The target, a DUF11 domain-containing protein from Deinococcus: MNRLLTALWLTSSVLASSVLAQTAAVKQNVKYTAVQKLVKVSAVNGQSAEELVESPLTVVPGDVLSEEVTVQNVGAATLPQVVVSMPVPEGTVFTGAITPKLERVGLSYSTDGGRTYSTAPQRISSVTENGKAAVKKAAAALTDVTNVRWTISSLKAGETLKLTYRVRVS

The starting design, an 84-residue minibinder: MKIYISLIILIKYDPNLSEEEIIKEIKEKIIKIVKKLGIKRVEIKNIKLARLPGNEGLYKLDIELEVEYDDDDDKDLLSEIYKL

Backbone model:
């Protein structure tokens, strides 16, 4: 009786370990595309019109770039959370323009090179109030933003989502 | 985890460098990112560089990468690659 129970216990342990190892080996696949385009603004019949240029001949200070990112779930399972972080490129300033504005897409920003993110980033300064040192918090300026982040709460198998943000060349 | 990245971005490099020298520097930066992020494997599927004719030292980089991690944790890879 004891030898049969021992043999069953060892067999069960081996099978359980094999199943768990195989399940853990399944990988999720994501495809990113990212394209920078020059935003050209013109007047058509007295109204502003925009053209996005993929291969500009020149880029100069004051120009606006549209940063266009796609994220595609190329796996077989819904991804329950996809986080996409993008830098504000060196030599540019974030304009505040960011898409999409959807409930399933949370927006957050970094002012410290992508170390921390907040939906309402703060500028922290020291001031004197009533003869004592105090900390003052204010909303960060667009010029303080170093990175933008999209938090996508659900991305279905095969789904592609387009994310955009705009920067101005310094 | 397997990540596919296709980038078409503007980058700044020393205009005295040849295109081959710039591509070499880009590849070296990718190796540093791979080490920093603990990435198992990276493959450069395509890399093309074109000088913007109206700007000195400004280039259009067209690069395709395939990247594999040992774990399923998302790493900040796209953000790091975007800074090439």
């Amino acid at each position: 009786m004891n030898r049969l129970l021992t043999a069953l216990w060892l067999t069960s342990s081996v099978l359980a370990s094999s199943v768990l190892a195989q399940t853990a080996a399944v990988k999720q696949n994501v495809k990113y595309t990212a394209v920078q385009k020059l935003v050209k603004v013109s007047a058509v019949n007295g109204q502003s019109a925009e053209e996005l240029v993929e291969s500009p001949l020149t880029v100069v200070p004051g120009d606006v770039l549209s940063e266009e990112v796609t994220v595609q779930n190329v796996g077989a399972a819904t991804l329950p959370q996809v986080v996409v972080s993008m830098p504000v490129p060196e030599g540019t300033v974030f304009t505040g323009a960011i898409t999409p504005k959807l409930e399933r897409v949370g927006l957050s920003y970094s002012t410290d090179g992508g170390r921390t993110y907040s939906t309402a980033p703060q500028r922290i300064s020291s001031v004197t109030e009533n003869g004592k040192a105090a900390v003052k918090k204010a909303a960060a300026a667009l010029t303080d933003v170093t990175n933008v982040r999209w938090t996508i709460s659900s991305l279905k198998a095969g789904e592609t989502l387009k994310l955009t943000y705009r920067v101005r060349v310094s | 985890m397997k990540i596919y990245i296709s980038l078409i971005i503007l980058i700044k490099y020393d205009p005295n460098l040849s295109e081959e020298e710039i591509i070499k520097e880009i590849k070296e930066k990718i190796i540093k990112i791979v080490k920093k992020l603990g990435i198992k494997r990276v493959e450069i599927k395509n890399i093309k560089l074109a000088r913007l004719p109206g700007n000195e030292g400004l280039y259009k980089l067209d690069i395709e990468l395939e990247v594999e991690y040992d774990d399923d944790d998302d790493k900040d890879l796209l953000s790091e690659i975007y800074k090439l």

The site centered on an exposed target strand. The binder's first strand lay alongside it, forming backbone hydrogen bonds from target Gln28 to Gln36. A binder loop reached target Leu57, Thr58 and Val59, while the binder's second helix rested against target Tyr32, Met86 and Pro87. All structures and binding outcomes described here came from computational prediction, not from measurement.

## Step 1: Ile8→Ala/Ile9→Gly

Both positions lay in the binder's first strand. Ile8 made backbone hydrogen bonds with target Ala34 and Gln36 and touched Val35, while Ile9 rested against target Gln36.

The variant scored far below the starting design and was dropped. No reliable binding arrangement emerged. Isoleucine favors strands and glycine makes them flexible, so the pair may have loosened the binding strand as well as removing surface.

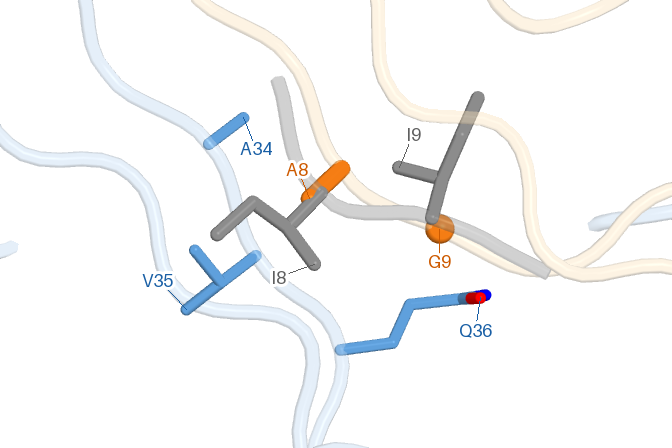
Ile8→Ala/Ile9→Gly near target Ala34, Val35 and Gln36, with old side chains gray, new ones orange and target residues blue. The close-ups each come from a single predicted structure, whose polar contacts are dashed; the text counts only contacts that most of the models share.

## Step 2: Ile8→Lys/Leu10→Trp

Binder Ile8 paired with the target strand and touched Val35. Further along, binder Leu10 offered only a backbone hydrogen bond to target Gln36.

This pair ranked better and became the best design so far. Lys8 kept isoleucine's contacts. Trp10 kept the hydrogen bond and spread across target Gln36, Lys37, Leu38, Pro56, Val59 and Leu65. The binder shifted, and its Lys60 gained a salt bridge with target Glu54. The broad ring covering a largely nonpolar patch was the likeliest benefit, although neither substitution was tested alone.

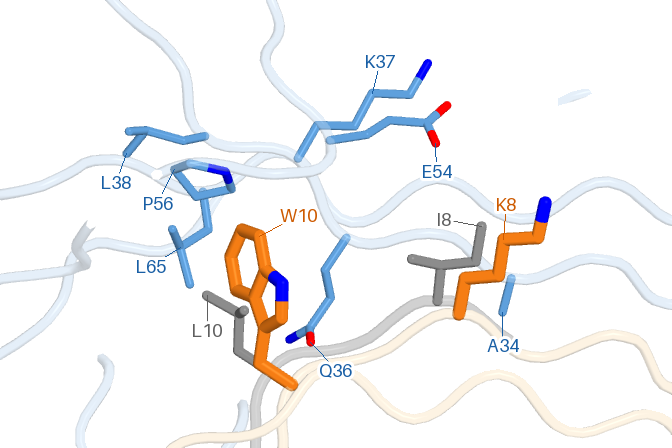
Ile8→Lys/Leu10→Trp among target Gln36, Lys37, Leu38, Pro56 and Leu65.

## Step 3: Tyr4→Arg/Ile9→Phe

In the first strand, binder Tyr4 made backbone bonds with target Val30 and Tyr32, and its side chain met Lys31 and Val74. Binder Ile9 touched target Gln36.

The combination was computed to be strongly unfavorable and was discarded. Phe9 still reached Gln36, but Arg4 lost Val74 and put a positive charge beside Lys31, plausibly a poor match. The binder moved, losing links to target Glu54 and Glu67 despite a new hydrogen bond to Asn147.

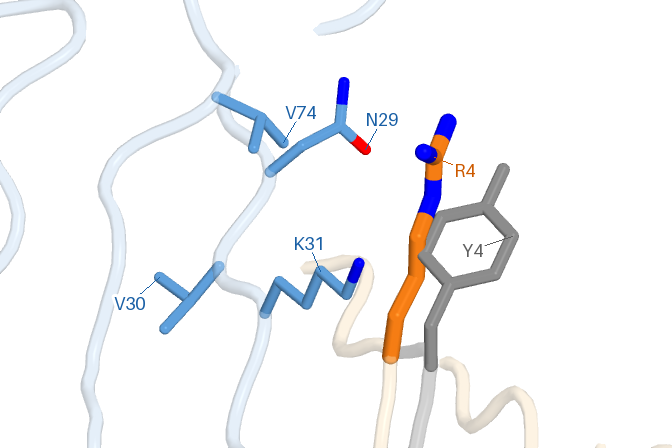
Tyr4→Arg beside target Val30, Lys31 and Val74.

## Step 4: Pro53→Gln/Tyr82→His

Binder Pro53, in a loop, grazed target Leu57. Binder Tyr82, in the second helix, contacted target Ala34, Gln36, Glu67, Met86 and Pro87, and hydrogen-bonded to Glu67.

The design ranked much worse and was not kept. Gln53 only brushed Leu57 and Thr58, while His82 retained just Met86 and Pro87. The salt bridge to target Glu54 also disappeared. Histidine was probably too short to span tyrosine's site, though losing proline's rigidity may have contributed.

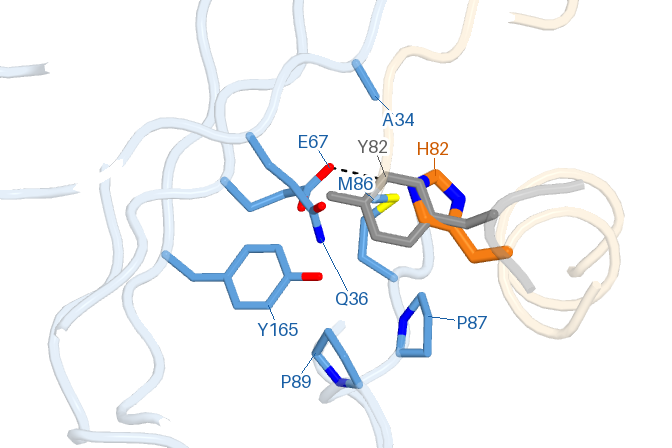
Tyr82→His near target Ala34, Gln36, Glu67, Met86 and Pro87.

## Step 5: Leu84→Ile

Leu84, the binder's last residue, had no lasting contact with the target.

The variant ranked about level with the best design so far, which stayed in place. Ile84 likewise made no steady contact, as might be expected of a conservative swap at the chain's end. Binder Tyr82 gained a hydrogen bond to target Gln36, without evident benefit.

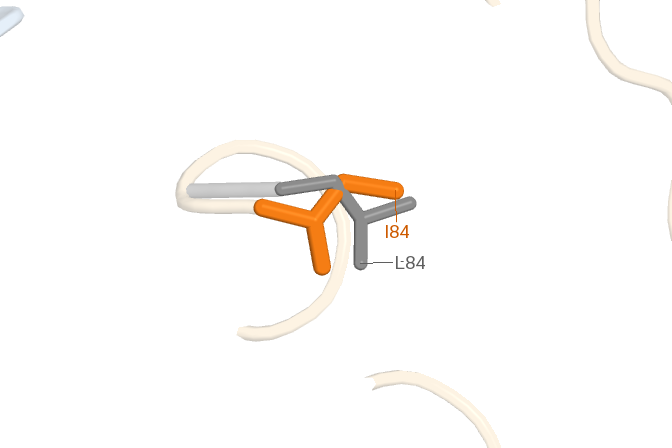
Leu84→Ile, with the old binder overlaid on the new pose and no target residue close enough to draw.

## Step 6: Lys40→Met

Binder Lys40 sat in the second strand, without a regular target partner.

The substitution was computed to be roughly neutral and was not adopted. The binder shifted, but Met40 found no partner either, suggesting that the charge here mattered little to the interface.

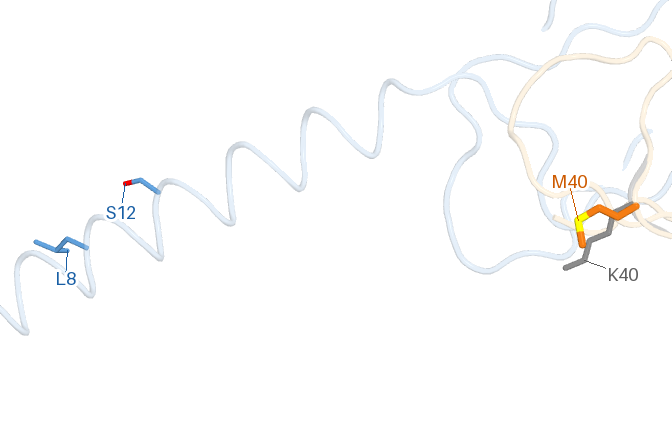
Lys40→Met, with target Leu8 and Ser12 drawn.

## Step 7: Met1→Val/Ile3→Phe/Tyr4→His

These residues began the binder's first strand. Met1 lightly touched target Gln28, Asn29 and Val30, Ile3 leaned on target Tyr32, and Tyr4 covered target Lys31 and Val74.

Together they scored far below the best design so far and were set aside. Val1 only grazed Gln28, Phe3 exchanged Tyr32 for faint contact with Val30, and binder Lys2 lost its backbone pairing with Val30. His4 lost Val74, as arginine had. The strand's end seemed to loosen, though no one substitution could be blamed.

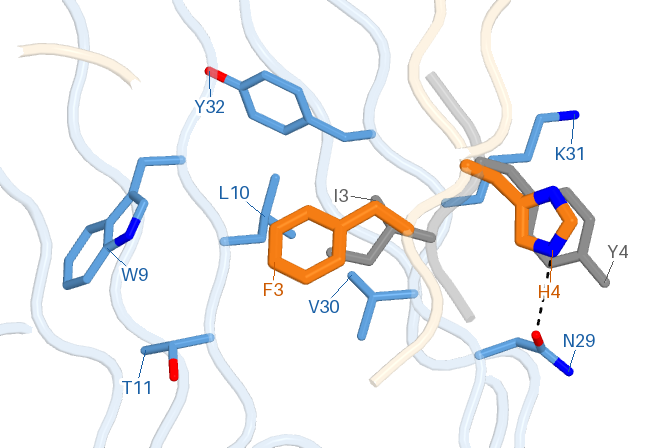
Ile3→Phe/Tyr4→His near target Asn29, Val30, Lys31 and Tyr32.

## Step 8: Lys8→Ser/Trp10→Tyr/Asp62→Asn

Binder Lys8 touched target Val35, and Trp10 covered the patch around target Leu38. Binder Asp62, in the third strand, made no steady target contact.

A much worse ranking ruled this set out. Ser8 preserved lysine's contacts, and Asn62 remained unengaged. Tyr10 hydrogen-bonded to the backbone of target Glu54 but lost Lys37, Leu38, Val59 and Leu65, and binder Lys60 lost its salt bridge. The smaller ring probably covered too little of the patch.

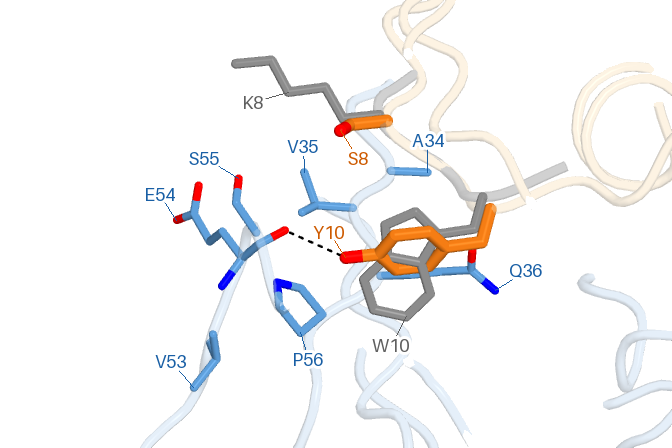
Lys8→Ser/Trp10→Tyr near target Val35, Gln36, Glu54 and Pro56.

## Step 9: Leu52→Lys/Asp76→Asn

Binder Leu52, in a loop, skimmed target Pro56, Leu57 and Val59. Binder Asp76, in the second helix, lay just within reach of target Ser85.

The pair proved strongly unfavorable in the computation and was dropped. Yet Lys52 touched Leu57 and hydrogen-bonded to the Pro56 backbone, and Asn76 hydrogen-bonded to Ser85. Binder Trp10 traded target Lys37 for Ser55. These contacts did not explain the large decline.

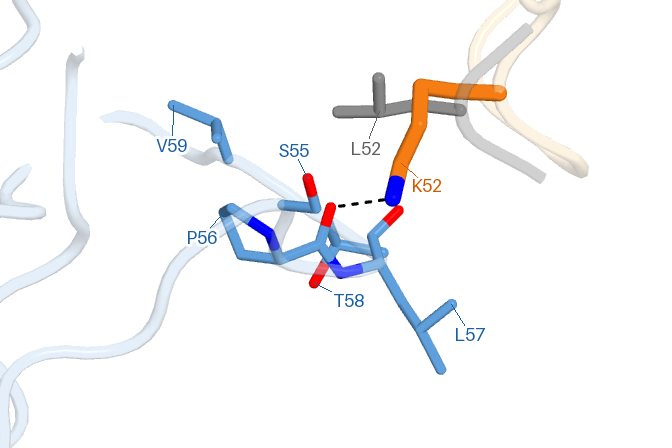
Leu52→Lys beside target Pro56, Leu57 and Val59.

## Step 10: Leu78→Ile/Tyr82→Asp

On the second helix, binder Leu78 nestled against target Tyr32 and Met86, while Tyr82 reached from target Pro87 to Glu67.

This variant ranked far worse and went no further. The binder adopted a different pose, with neither new residue steadily touching the target. Aspartate is short and could repel Glu67, and isoleucine suits helices less well than leucine, so either may have undermined the helix's hold.

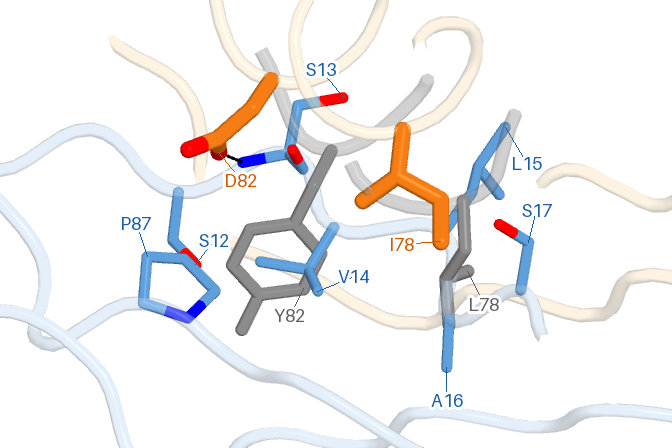
Leu78→Ile/Tyr82→Asp, with the old binder overlaid on the new pose and target Ser12 through Ser17 and Pro87 drawn.

## Step 11: Ser79→Ile

Binder Ser79, also in the second helix, sat against target Ser85.

Isoleucine scored below serine, so serine stayed. The binder docked differently, with Ile79 touching target Tyr32 and forming backbone bonds with Val83 and Ser85. A bulky, branched side chain may not have fitted the original close approach.

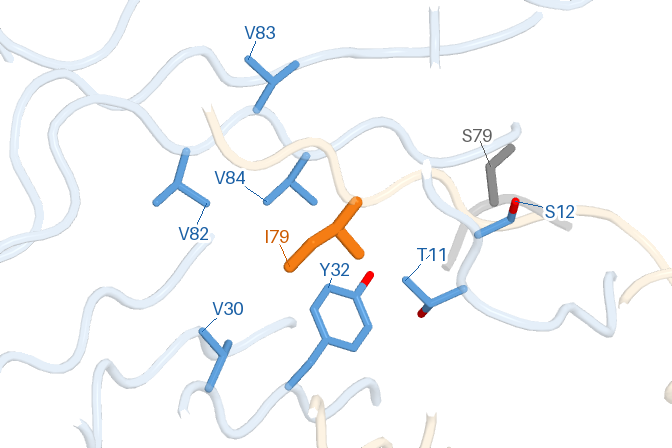
Ser79→Ile, with the old binder overlaid on the new pose, near target Tyr32, Val83 and Val84.

## Step 12: Ile11→Val

Binder Ile11 followed Trp10 in the first strand and had no persistent target contact.

The substitution was computed to be favorable and joined Lys8 and Trp10 in the best design so far. The binder shifted, but Val11 made no steady contact either. The contacts offered no explanation, and the effect may have been indirect.

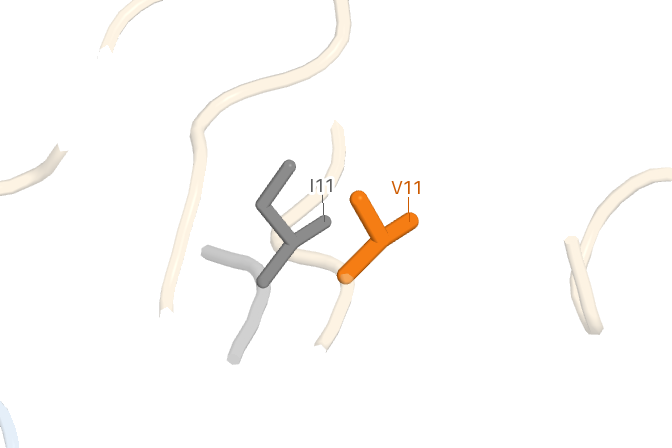
Ile11→Val, with no target residue near enough to draw.

## Step 13: Leu7→Gln

Binder Leu7, midway along the first strand, rested on target Ala34.

The design ranked worse, and leucine was retained. Gln7 still touched Ala34, and contacts were even added elsewhere, with target Val59 and Gln36. A polar amide was presumably a poorer neighbor for alanine's methyl group.

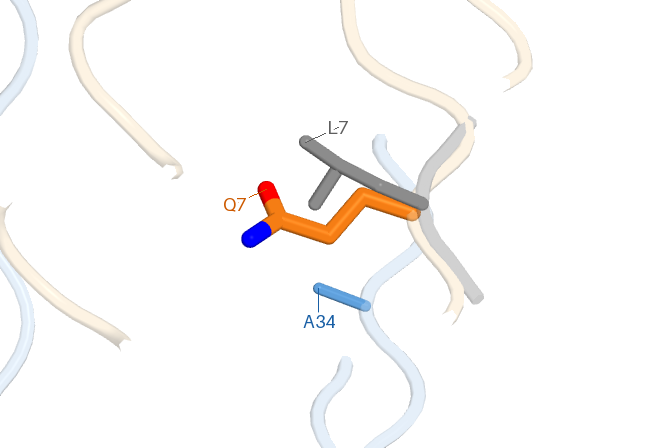
Leu7→Gln beside target Ala34.

## Step 14: Ser6→Ile/Asn55→Asp/Tyr82→Asn

Binder Ser6 paired with target Tyr32 and Ala34 and touched Thr33. Binder Asn55, in the loop, met target Thr58 and hydrogen-bonded to the Val59 backbone. Binder Tyr82 linked the helix to target Glu67 and its surroundings.

The trio scored far below the best design so far and was rejected. Ile6 added contact with target Lys31, but Asp55 disengaged, and binder Gly54 lost its backbone bond with target Leu57. Aspartate lacks asparagine's side-chain hydrogen-bond donor, which may explain the loop's release. Asn82, like histidine, held only Met86 and Pro87. Both loop and helix thus appeared compromised.

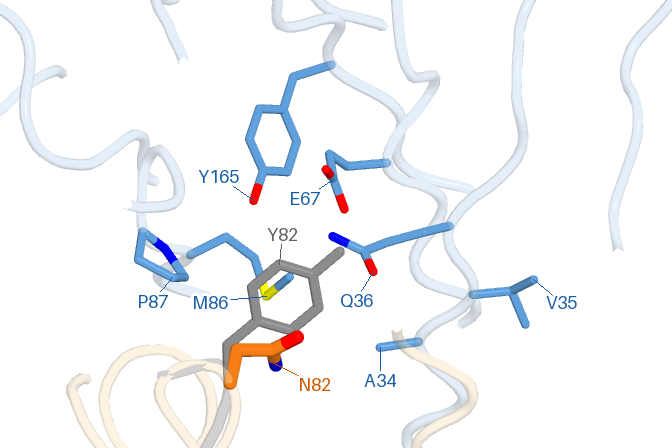
Tyr82→Asn near target Ala34, Gln36, Glu67, Met86 and Pro87.

## Step 15: Lys2→Ile/Ser6→Glu/Tyr69→Lys

Binder Lys2 made backbone bonds with target Val30, and Ser6 touched target Thr33. Binder Tyr69, in the third strand, had no steady target partner.

These substitutions ranked better and were all carried forward. Ile2 extended the pairing to target Gln28 and touched Lys27 and Asn29. Glu6 formed a salt bridge with target Lys31, while Lys69 remained unengaged. Binder Asp74 reached target Tyr32 as Ile5 drew away, and binder Lys75 engaged target Val83 and Ser85. Longer pairing and complementary charge plausibly helped, but their shares could not be separated.

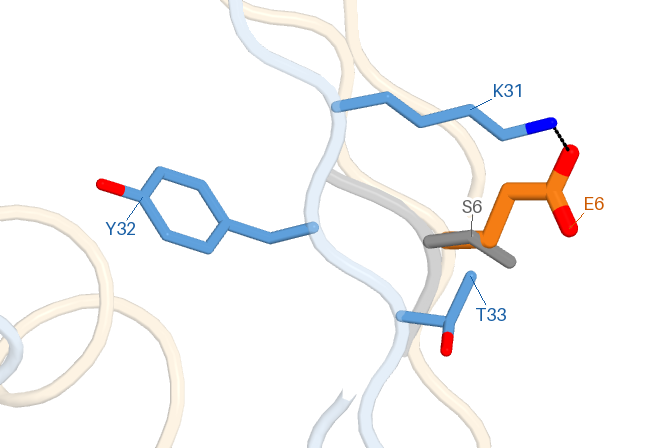
Ser6→Glu beside target Lys31, Tyr32 and Thr33.

## Step 16: Ile2→Leu/Ile5→Phe

In the first strand, binder Ile2 touched target Lys27 and Asn29, while Ile5 only brushed target Tyr32.

The variant scored about the same and was not adopted. Leu2 kept the backbone pairing but lost the side-chain contacts, and binder Glu6 lost target Thr33. Phe5 settled against Tyr32. Gains and losses may have canceled, or none mattered much.

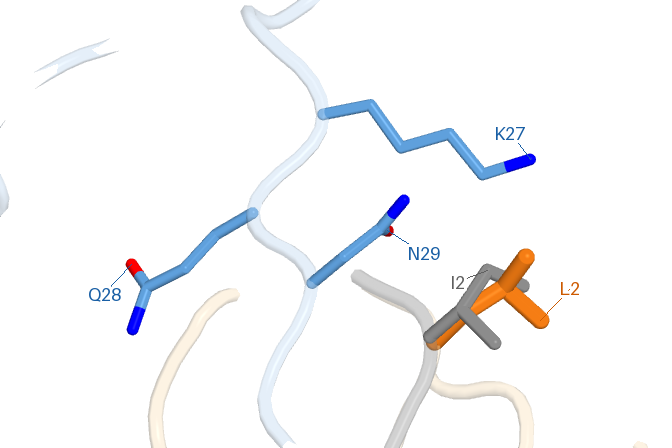
Ile2→Leu near target Lys27, Gln28 and Asn29.

## The resulting design

The best design overall came from step 15: MIIYIELKIWVKYDPNLSEEEIIKEIKEKIIKIVKKLGIKRVEIKNIKLARLPGNEGLYKLDIELEVEKDDDDDKDLLSEIYKL

It carried Lys2→Ile/Ser6→Glu/Ile8→Lys/Leu10→Trp/Ile11→Val/Tyr69→Lys and ranked far better than the start, with a confidently predicted interface.

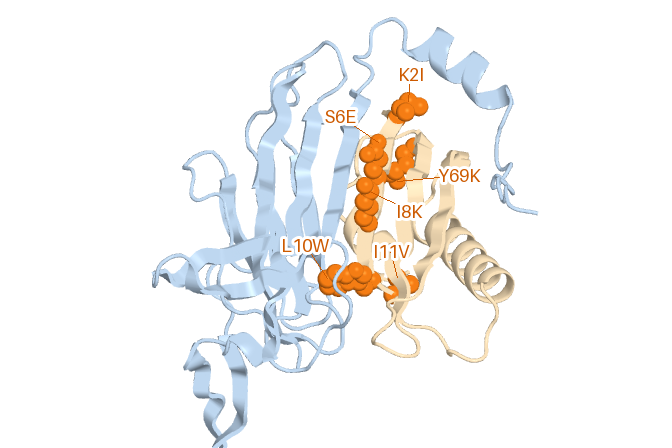
The whole final complex, with the target pale blue, the binder pale orange and side chains differing from the start as orange spheres.

## What the predictions favored

The predictions favored a binder strand paired with target Gln28 through Gln36, supported by aromatic side chains: Trp10 over the target's Leu38 patch, Tyr4 against target Lys31 and Val74, and Tyr82 spanning target Pro87 to Glu67. Every variant replacing one of these ranked far worse, although each also carried other substitutions.

Around those anchors, they favored nonpolar Leu7 against target Ala34, small Ser79 against target Ser85 and, without a clear reason, Val11. With less direct evidence, they favored acidic Glu6 beside target Lys31, Ile2 or Leu2 extending the strand pairing, Leu78 against target Tyr32 and Met86, and Asn55 bonded to the target loop.

The choices to avoid were smaller residues at the aromatic positions, a polar residue at binder position 7, branched bulk at 79 and, more tentatively, glycine in the pairing strand or positive charge beside target Lys31. Added hydrogen bonds alone were no guarantee of stronger predicted binding.